# Side-chain replacements in a minibinder against a Pasteurellaceae PIN domain-containing protein

The binder covered a largely helical surface of its target, a PIN domain-containing protein from Pasteurellaceae, where nonpolar side chains lay among lysines and other polar residues beside a short strand. All structures and binding effects were computed, and none was tested experimentally.

Target sequence: MYRVLLDTNKIINILKGNEADVKWLKEKYQQGDVLFFTTPLIRHEVLRFYDYSKESETEYQKAEAFLSNLEIIDISKEITDVATDIFRYERTQFSERYQRQPDGTEKRLDKYNFDTMYVSTAKYSQLDMTSNDGDIPKIASLYDNMIAWKNKQKAL

Starting binder sequence: QNFWEEVKEIAEKKEGSDGQVFLLAFVFFMEAQRKDDDDDDDDDEDFREFLRSVFELIREVERRRR

The predicted pose of the binder on its target:
């Protein structure tokens, strides 16, 4: 069975009627058993685009209807623990990425929160991922390296 | 509008939830809307008609599984 977590951009492109993305979804459905997943964070990222104007109402209803027919994976302690582990691992191996700003914040945390939750959800729930751009492949590799590193620690 | 027979045929061959039938029909609807975007400005009425049609299809598919 093909089990896939749709990222925000994939959903937006399907809702816009992008030819390649609509064709992709249709082909996956026709190829065999498939489940398409979302999360509350992805749902939020898609839906917050629409204001309360009458002009936006139909497009909001289309987006909401599409999202409501995906399988939803709620944010859980187990998923956030994976995300926490990824951040703790990166702090250990790449501490230069976590330099504090003058206001006491860390730029790294602001940039990665949604992407890390996406990867953590997919890894914990054993889902394929649709996102190939930006930071997602880097975070997925970071997770894989973290698992290998933790396994080496346990062996000694 | 003629995609409904294709959707029904695919949905009857696959064991799937009502949500999966909806997603399939939604994809065909979006394809039809893209080709026909200059013809009718009332997207709200088209989507309401789509909703009625897909729920009717889901009921038909469920009835035939009994």
């Amino acid at each position: 069975m093909y089990r896939v977590l749709l990222d925000t951009n994939k959903i937006i492109n399907i809702l816009k009627g992008n030819e390649a993305d609509v064709k992709w979804l249709k082909e996956k459905y026709q190829q065999g058993d498939v489940l398409f997943f979302t999360t509350p964070l992805i749902r939020h990222e898609v839906l917050r685009f629409y204001d309360y104007s009458k002009e936006s109402e139909t497009e909001y209803q289309k987006a909401e209807a599409f999202l409501s027919n995906l399988e939803i994976i709620d944010i859980s302690k187990e998923i956030t623990d994976v995300a926490t582990d990824i951040f703790r691992y990166e702090r250990t191996q790449f501490s230069e990425r976590y330099q504090r700003q003058p206001d006491g914040t860390e730029k790294r945390l602001d940039k990665y929160n949604f992407d890390t939750m996406y990867v953590s959800t997919a890894k914990y729930s054993q889902l394929d991922m649709t996102s190939n751009d930006g930071d997602i492949p880097k975070i997925a590799s970071l997770y894989d390296n973290m698992i290998a590193w933790k396994n080496k620690q346990k062996a000694l | 509008q003629n995609f409904w027979e294709e959707v029904k045929e695919i949905a009857e061959k696959k064991e799937g939830s009502d949500g999966q039938v909806f997603l399939l029909a939604f994809v065909f609807f979006m394809e039809a809307q893209r080709k026909d975007d200059d013809d009718d400005d009332d997207d709200d009425e088209d989507f309401r008609e789509f909703l009625r049609s897909v729920f009717e299809l889901i009921r038909e598919v469920e009835r035939r599984r009994r």

The 66-residue binder met this surface mainly through its second helix, with the first and third helices on the flanks. Each round modified the best design so far, called the parent, and was compared with it.

## Round 1: G19P + F28Y + M30L + R59A

The G19P + F28Y + M30L + R59A variant's predicted engagement with the target faded sharply. No reliable complex emerged. In the parent's second helix, G19 had grazed target N69, F28 had rested against target K26, and M30 had brushed target I14, L15, G17 and V22. Binder R59, in the third helix, had no consistent partner. Proline can disturb a helix, but this round could not separate the replacements.

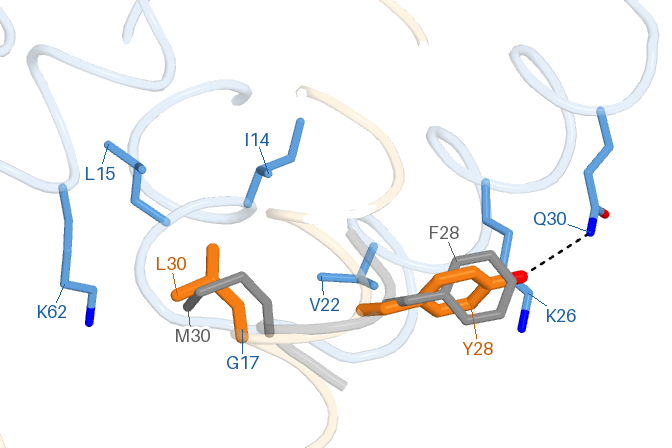
Binder M30L and F28Y near target L15, V22 and K26, with old side chains in gray, new ones in orange and target residues in blue. Each close-up shows one of several predicted models, with close polar atoms joined by dashes; only those that persist from model to model count as bonds in the text.

## Round 2: L23I

With L23I, the predicted affinity of the binder for the target rose substantially. Isoleucine kept the leucine's contacts with target F66, N69 and L70 and also reached target L25 and F36. Elsewhere, binder F26 and M30 settled against target K62, and binder Q33 hydrogen-bonded to it. Branching closer to the backbone may have suited this nonpolar patch in the starting design. The variant became the parent.

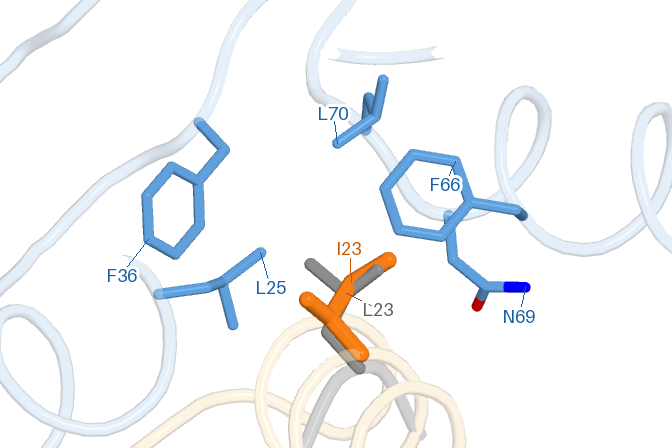
Binder L23I among target L25, F36, F66, N69 and L70.

## Round 3: G19P

In the G19P variant, the binder's modeled hold on the target was far weaker. Glycine had only skimmed target N69, yet with proline the binder could not be placed dependably. Proline restricts the backbone and lacks an amide hydrogen, so it may have distorted the start of the second helix. This replacement alone could have accounted for round 1.

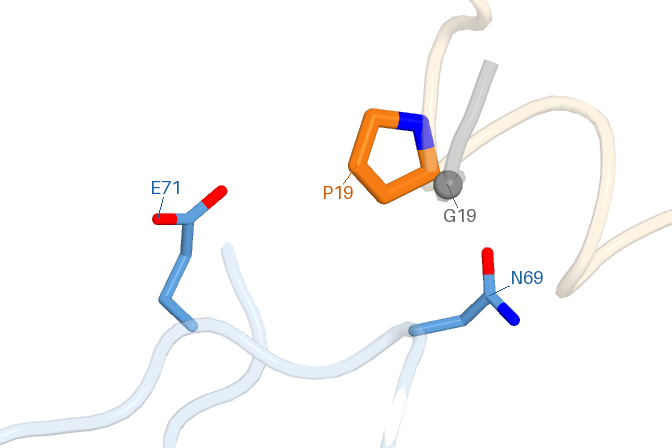
Binder G19P near target N69 and E71.

## Round 4: G16L + D44E

G16L + D44E was predicted to make the binder stick more tightly. In the loop before the second helix, leucine leaned on target Y29, where glycine had lacked a partner. In the third helix, glutamate gave up the aspartate's hydrogen bond to target T58.

Binder I23 traded target F36 for Y29, and binder L24 gained target K26, while binder K14 and V27 lost side-chain packing with target Y29 and K26, respectively. Covering the tyrosine ring with leucine plausibly helped, although neither replacement was tested alone. Both were carried forward.

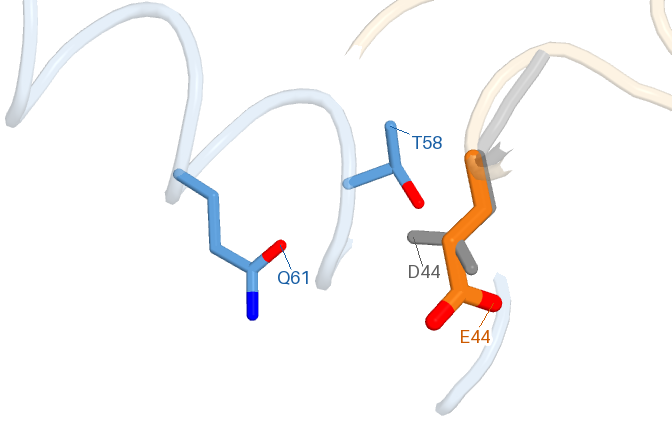
Binder D44E near target T58 and Q61.

## Round 5: Q20Y + F22Y + F26I + V27I

Q20Y + F22Y + F26I + V27I marked a large regression from the parent in predicted binding. No trustworthy binding arrangement remained. Binder Q20 had touched target Y29 and hydrogen-bonded to the target V34 backbone. Binder F22 had covered target A65 and N69, binder F26 had met target L15, K62 and F66, and binder V27 had met target V22 and L25. Reshaping so much of the second helix's face probably spoiled the fit.

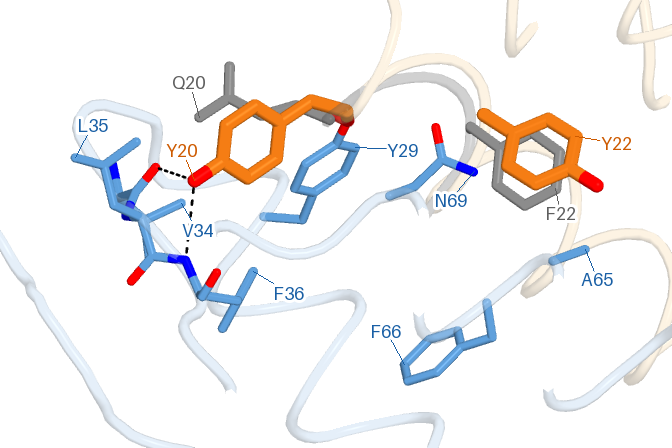
Binder Q20Y and F22Y near target Y29, V34, A65 and N69.

## Round 6: I23L

I23L appeared neutral for predicted binding. The restored leucine lost target L25 but kept target Y29, F66, N69 and L70. The advantage of isoleucine in round 2 therefore seemed to depend on its surroundings. Its contact with target F36 had already gone in round 4, though the contacts did not fully explain the difference. The parent kept I23.

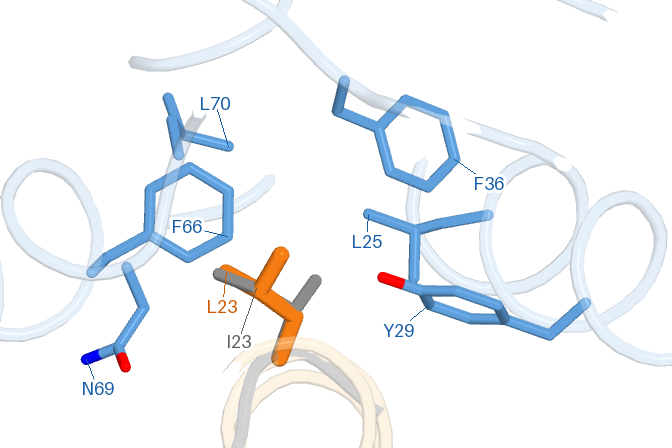
Binder I23L among target L25, Y29, F66, N69 and L70.

## Round 7: F26Y + R34Q

The F26Y + R34Q variant's computed engagement with the target faded. Tyrosine kept the contacts with target L15, K62 and F66 and added a hydrogen bond to the target K62 backbone. Glutamine stayed against target G17, as arginine had, and bonded to its backbone. Binder V27 regained target K26, but binder M30 lost target L15 and K62, and binder E31 lost target V22. The new bonds apparently did not repay the lost packing.

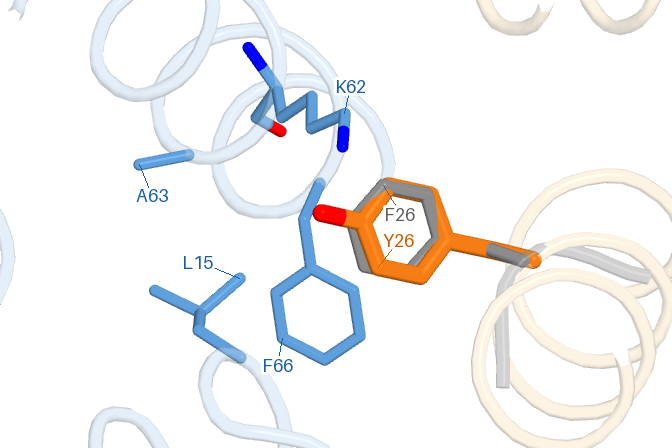
Binder F26Y near target L15, K62 and F66.

## Round 8: I10T

With I10T, the predicted affinity stayed about where it was. Threonine in the first helix lay against target Q30, as isoleucine had. Binder E6 gained a hydrogen bond to the same glutamine, and binder K14 reached target G32. This polar edge seemed to accept either branched side chain, and the parent was retained.

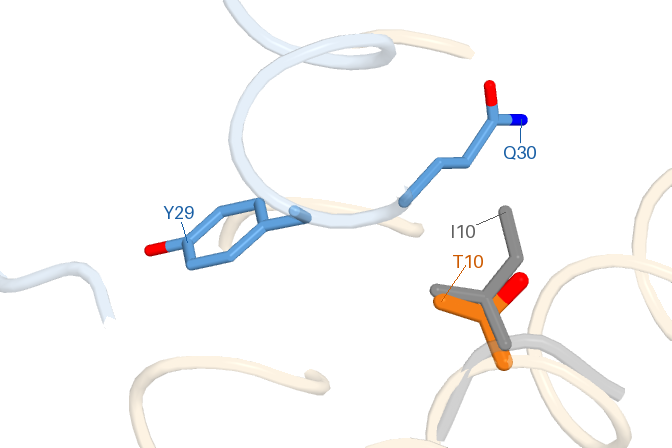
Binder I10T beside target Y29 and Q30.

## Round 9: D43P

In the D43P variant, the binder's expected hold on the target was essentially unchanged. Aspartate in the third helix had sat near the similarly charged target E59, whereas proline only grazed target T58. Removing the possible repulsion brought no evident benefit, perhaps because water screened these peripheral charges. The parent kept D43.

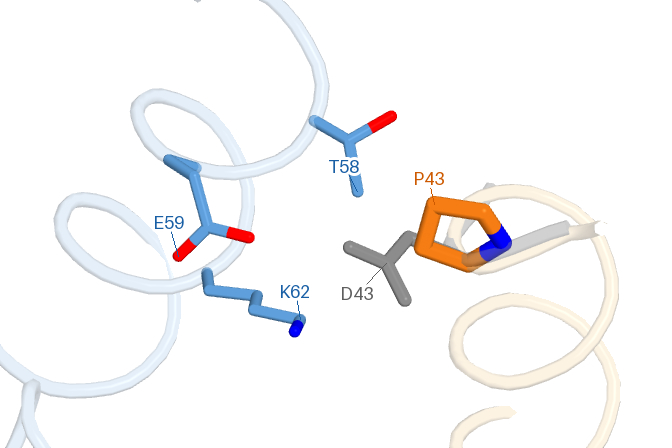
Binder D43P near target T58, E59 and K62.

## Round 10: E6W + L16Y + Q20Y + E31L

E6W + L16Y + Q20Y + E31L made the binder stick far less tightly in the model. Binder W6 lost the glutamate's faint contact with target Q30, and binder Y16 left target Y29 to skim target D33. Binder Y20 touched target Y29 and V34 but lacked the glutamine's backbone hydrogen bond. Binder L31 met target V22 and K26 without the glutamate's salt bridge.

Binder V27 regained target K26, while binder I10, L24 and M30 each lost packing. Greater hydrophobicity seemingly could not replace well-placed polar interactions, although individual costs were unresolved.

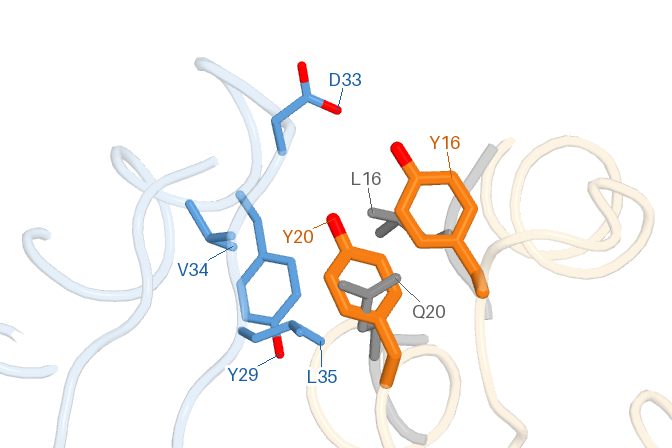
Binder Q20Y and L16Y near target Y29, D33 and V34.

## Round 11: F26Y

F26Y alone was a regression from the parent in predicted binding. Tyrosine again kept target L15, K62 and F66 and bonded to the target K62 backbone, while binder M30 again lost target L15. The hydroxyl may have been costly to bury, or may have shifted neighboring side chains. R34Q was thus not needed to explain the decline in round 7.

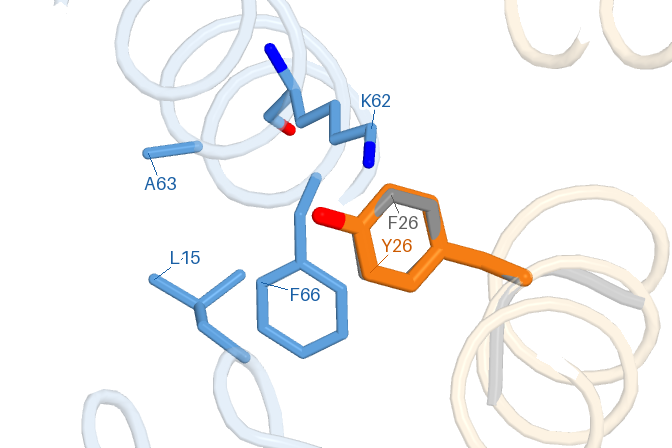
Binder F26Y beside target L15, K62, A63 and F66.

## Round 12: F26D + E44H

F26D + E44H appeared to compromise predicted binding. Aspartate abandoned target L15 and K62 and scarcely reached target F66. Histidine hydrogen-bonded to target T58, which glutamate had only brushed. Binder M30 moved from target K62 toward I14 and F66, and binder V27 regained target K26. A short, charged side chain in place of the ring was the likelier liability, though it was not isolated.

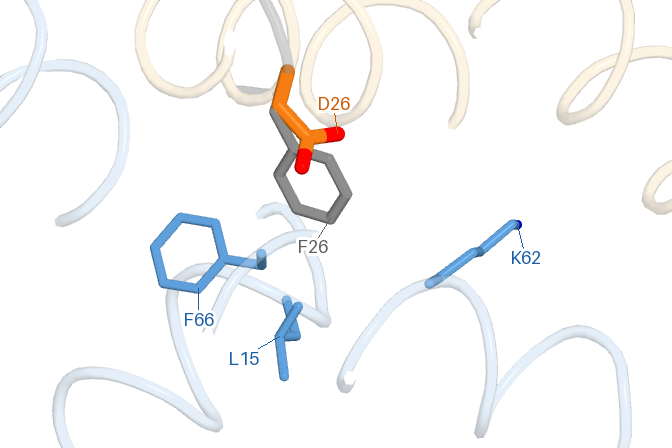
Binder F26D near target L15, K62 and F66.

## Round 13: K14R + Q20F + L24K + F29W

The K14R + Q20F + L24K + F29W variant's modeled engagement with the target fell away steeply. Its position on the target was uncertain. Binder K14 and Q20 had bonded to the backbones of target Q30 and V34, binder L24 had lain against target K26 and Y29, and binder F29 had grazed target K62. Phenylalanine could not reproduce the glutamine's side-chain bonding, and lysine at binder position 24 may have repelled target K26.

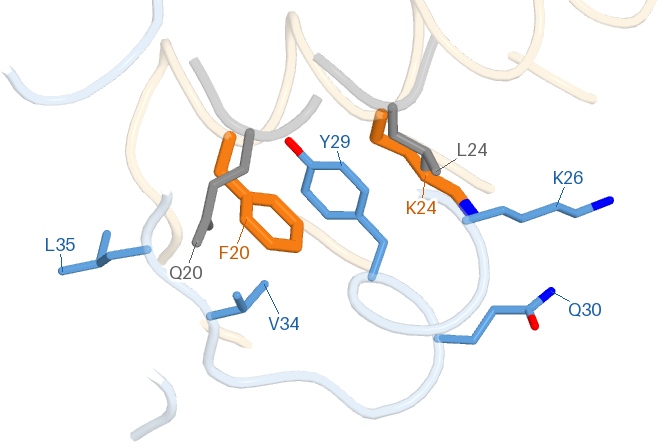
Binder Q20F and L24K near target K26, Y29 and V34.

## Round 14: F22M + F26N + M30I + F47L

With F22M + F26N + M30I + F47L, the predicted affinity fell sharply. Binder M22 kept target N69 but lost A65. Binder N26 lost target L15 and only skimmed K62, A65 and F66, while binder I30 kept target L15 but lost K62. Binder L47 preserved the contacts with target Q61 and K62, and binder V27 regained target K26. Removing the aromatic rings probably left this side of the interface underfilled.

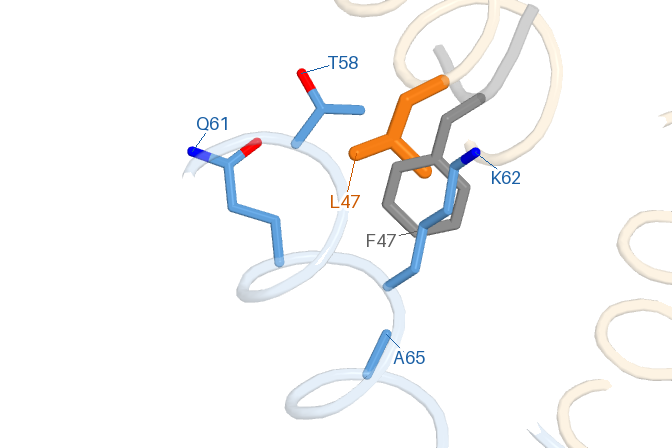
Binder F47L near target T58, Q61, K62 and A65.

## Round 15: K14R + F22M + L24R + F26L

In the K14R + F22M + L24R + F26L variant, the binder's computed hold on the target was much weaker. The model settled on no credible complex. The replacements altered the binder lysine bonded to target Q30, removed the rings covering target A65 and F66, and put a positive charge where leucine had met target K26 and Y29. Lost packing and charge repulsion were both plausible causes.

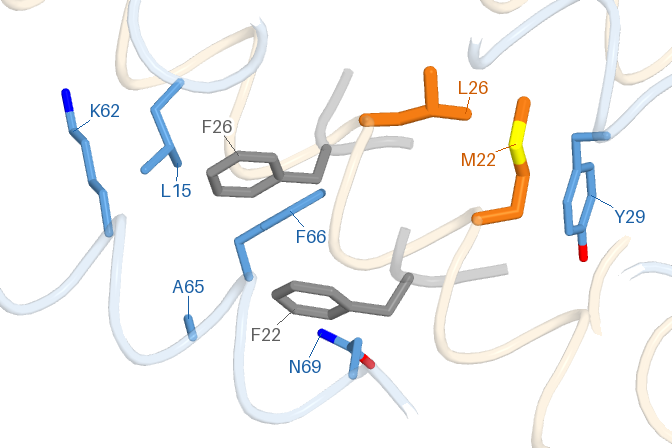
Binder F26L and F22M near target L15, A65, F66 and N69.

## Round 16: L24Q + M30Y + D43H + F47L

L24Q + M30Y + D43H + F47L was expected to make the binder stick far less tightly. Its placement was too doubtful to yield contacts. Glutamine added polarity at the leucine that had faced target K26 and Y29, and the third-helix replacements altered residues near target E59, Q61 and K62. Tyrosine, replacing a flexible methionine beside target L15, may have crowded the adjoining target loop.

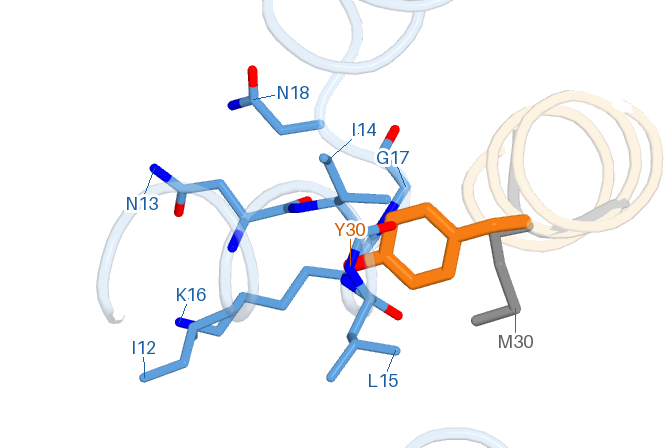
Binder M30Y, with the variant overlaid on the parent's pose, near target I14, L15, K16 and G17.

## Round 17: I23L + V27A + M30A + D43P

I23L + V27A + M30A + D43P was an improvement on the parent in predicted binding. Binder L23 kept target Y29, F66, N69 and L70 but lost L25. Binder A27 only brushed target V22 and L25, and binder A30 skimmed target I14 through G17, where valine and methionine had made firmer contacts. Binder P43 removed the charge near target E59, and binder I10 gained target Y29.

I23L and D43P had each been neutral alone, which pointed toward the alanines without isolating them. Alanine favors helices and may have eased the fit, but the contacts alone did not explain the gain. All four replacements were kept.

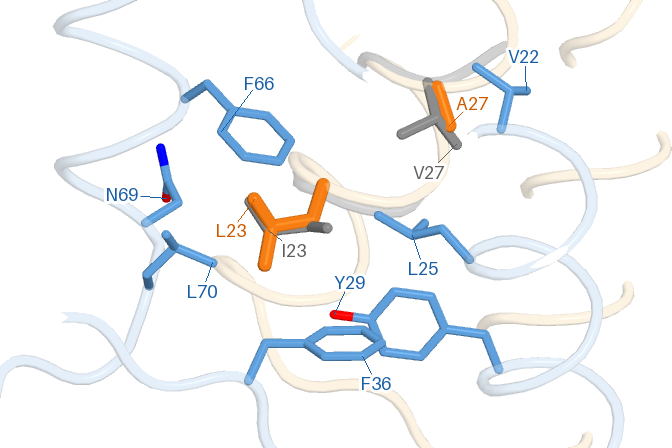
Binder I23L and V27A near target V22, L25, Y29, F66 and L70.

## The final design and the target's preferences

The round 17 variant was the best overall, with a confidently modeled interface and far better predicted binding than the start. It carried G16L + V27A + M30A + D43P + D44E, and position 23 had returned to leucine.

Final binder sequence: QNFWEEVKEIAEKKELSDGQVFLLAFAFFAEAQRKDDDDDDDPEEDFREFLRSVFELIREVERRRR

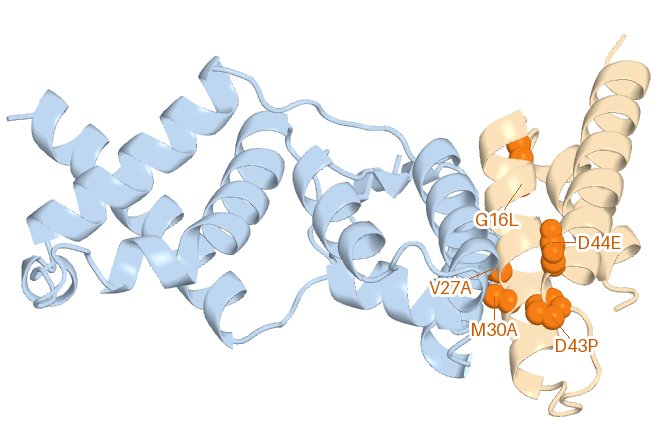
The final complex, with the target in pale blue, the binder in pale orange and side chains differing from the start as orange spheres.

The predictions favored a nonpolar face on the binder's second helix: F22 over target A65 and N69, leucine or isoleucine at 23 against target F66 and L70, and F26 against target L15, K62 and F66. Binder L16 and L24 gathered around target Y29, while binder F28 and F47 covered target K26 and K62. Polar support came from binder Q20 and R34 bonding to the target V34 and G17 backbones, and from binder E31 pairing with target K26. Small side chains at binder positions 27 and 30 suited the best combination, and positions 10 and 43 tolerated the alternatives tried singly.

The clearest replacements to avoid were proline at binder position 19 and tyrosine at 26. On evidence from combined replacements only, the predictions also disfavored aromatic residues at 20, polar or positive residues at 24, and loss of the rings at 22 and 26.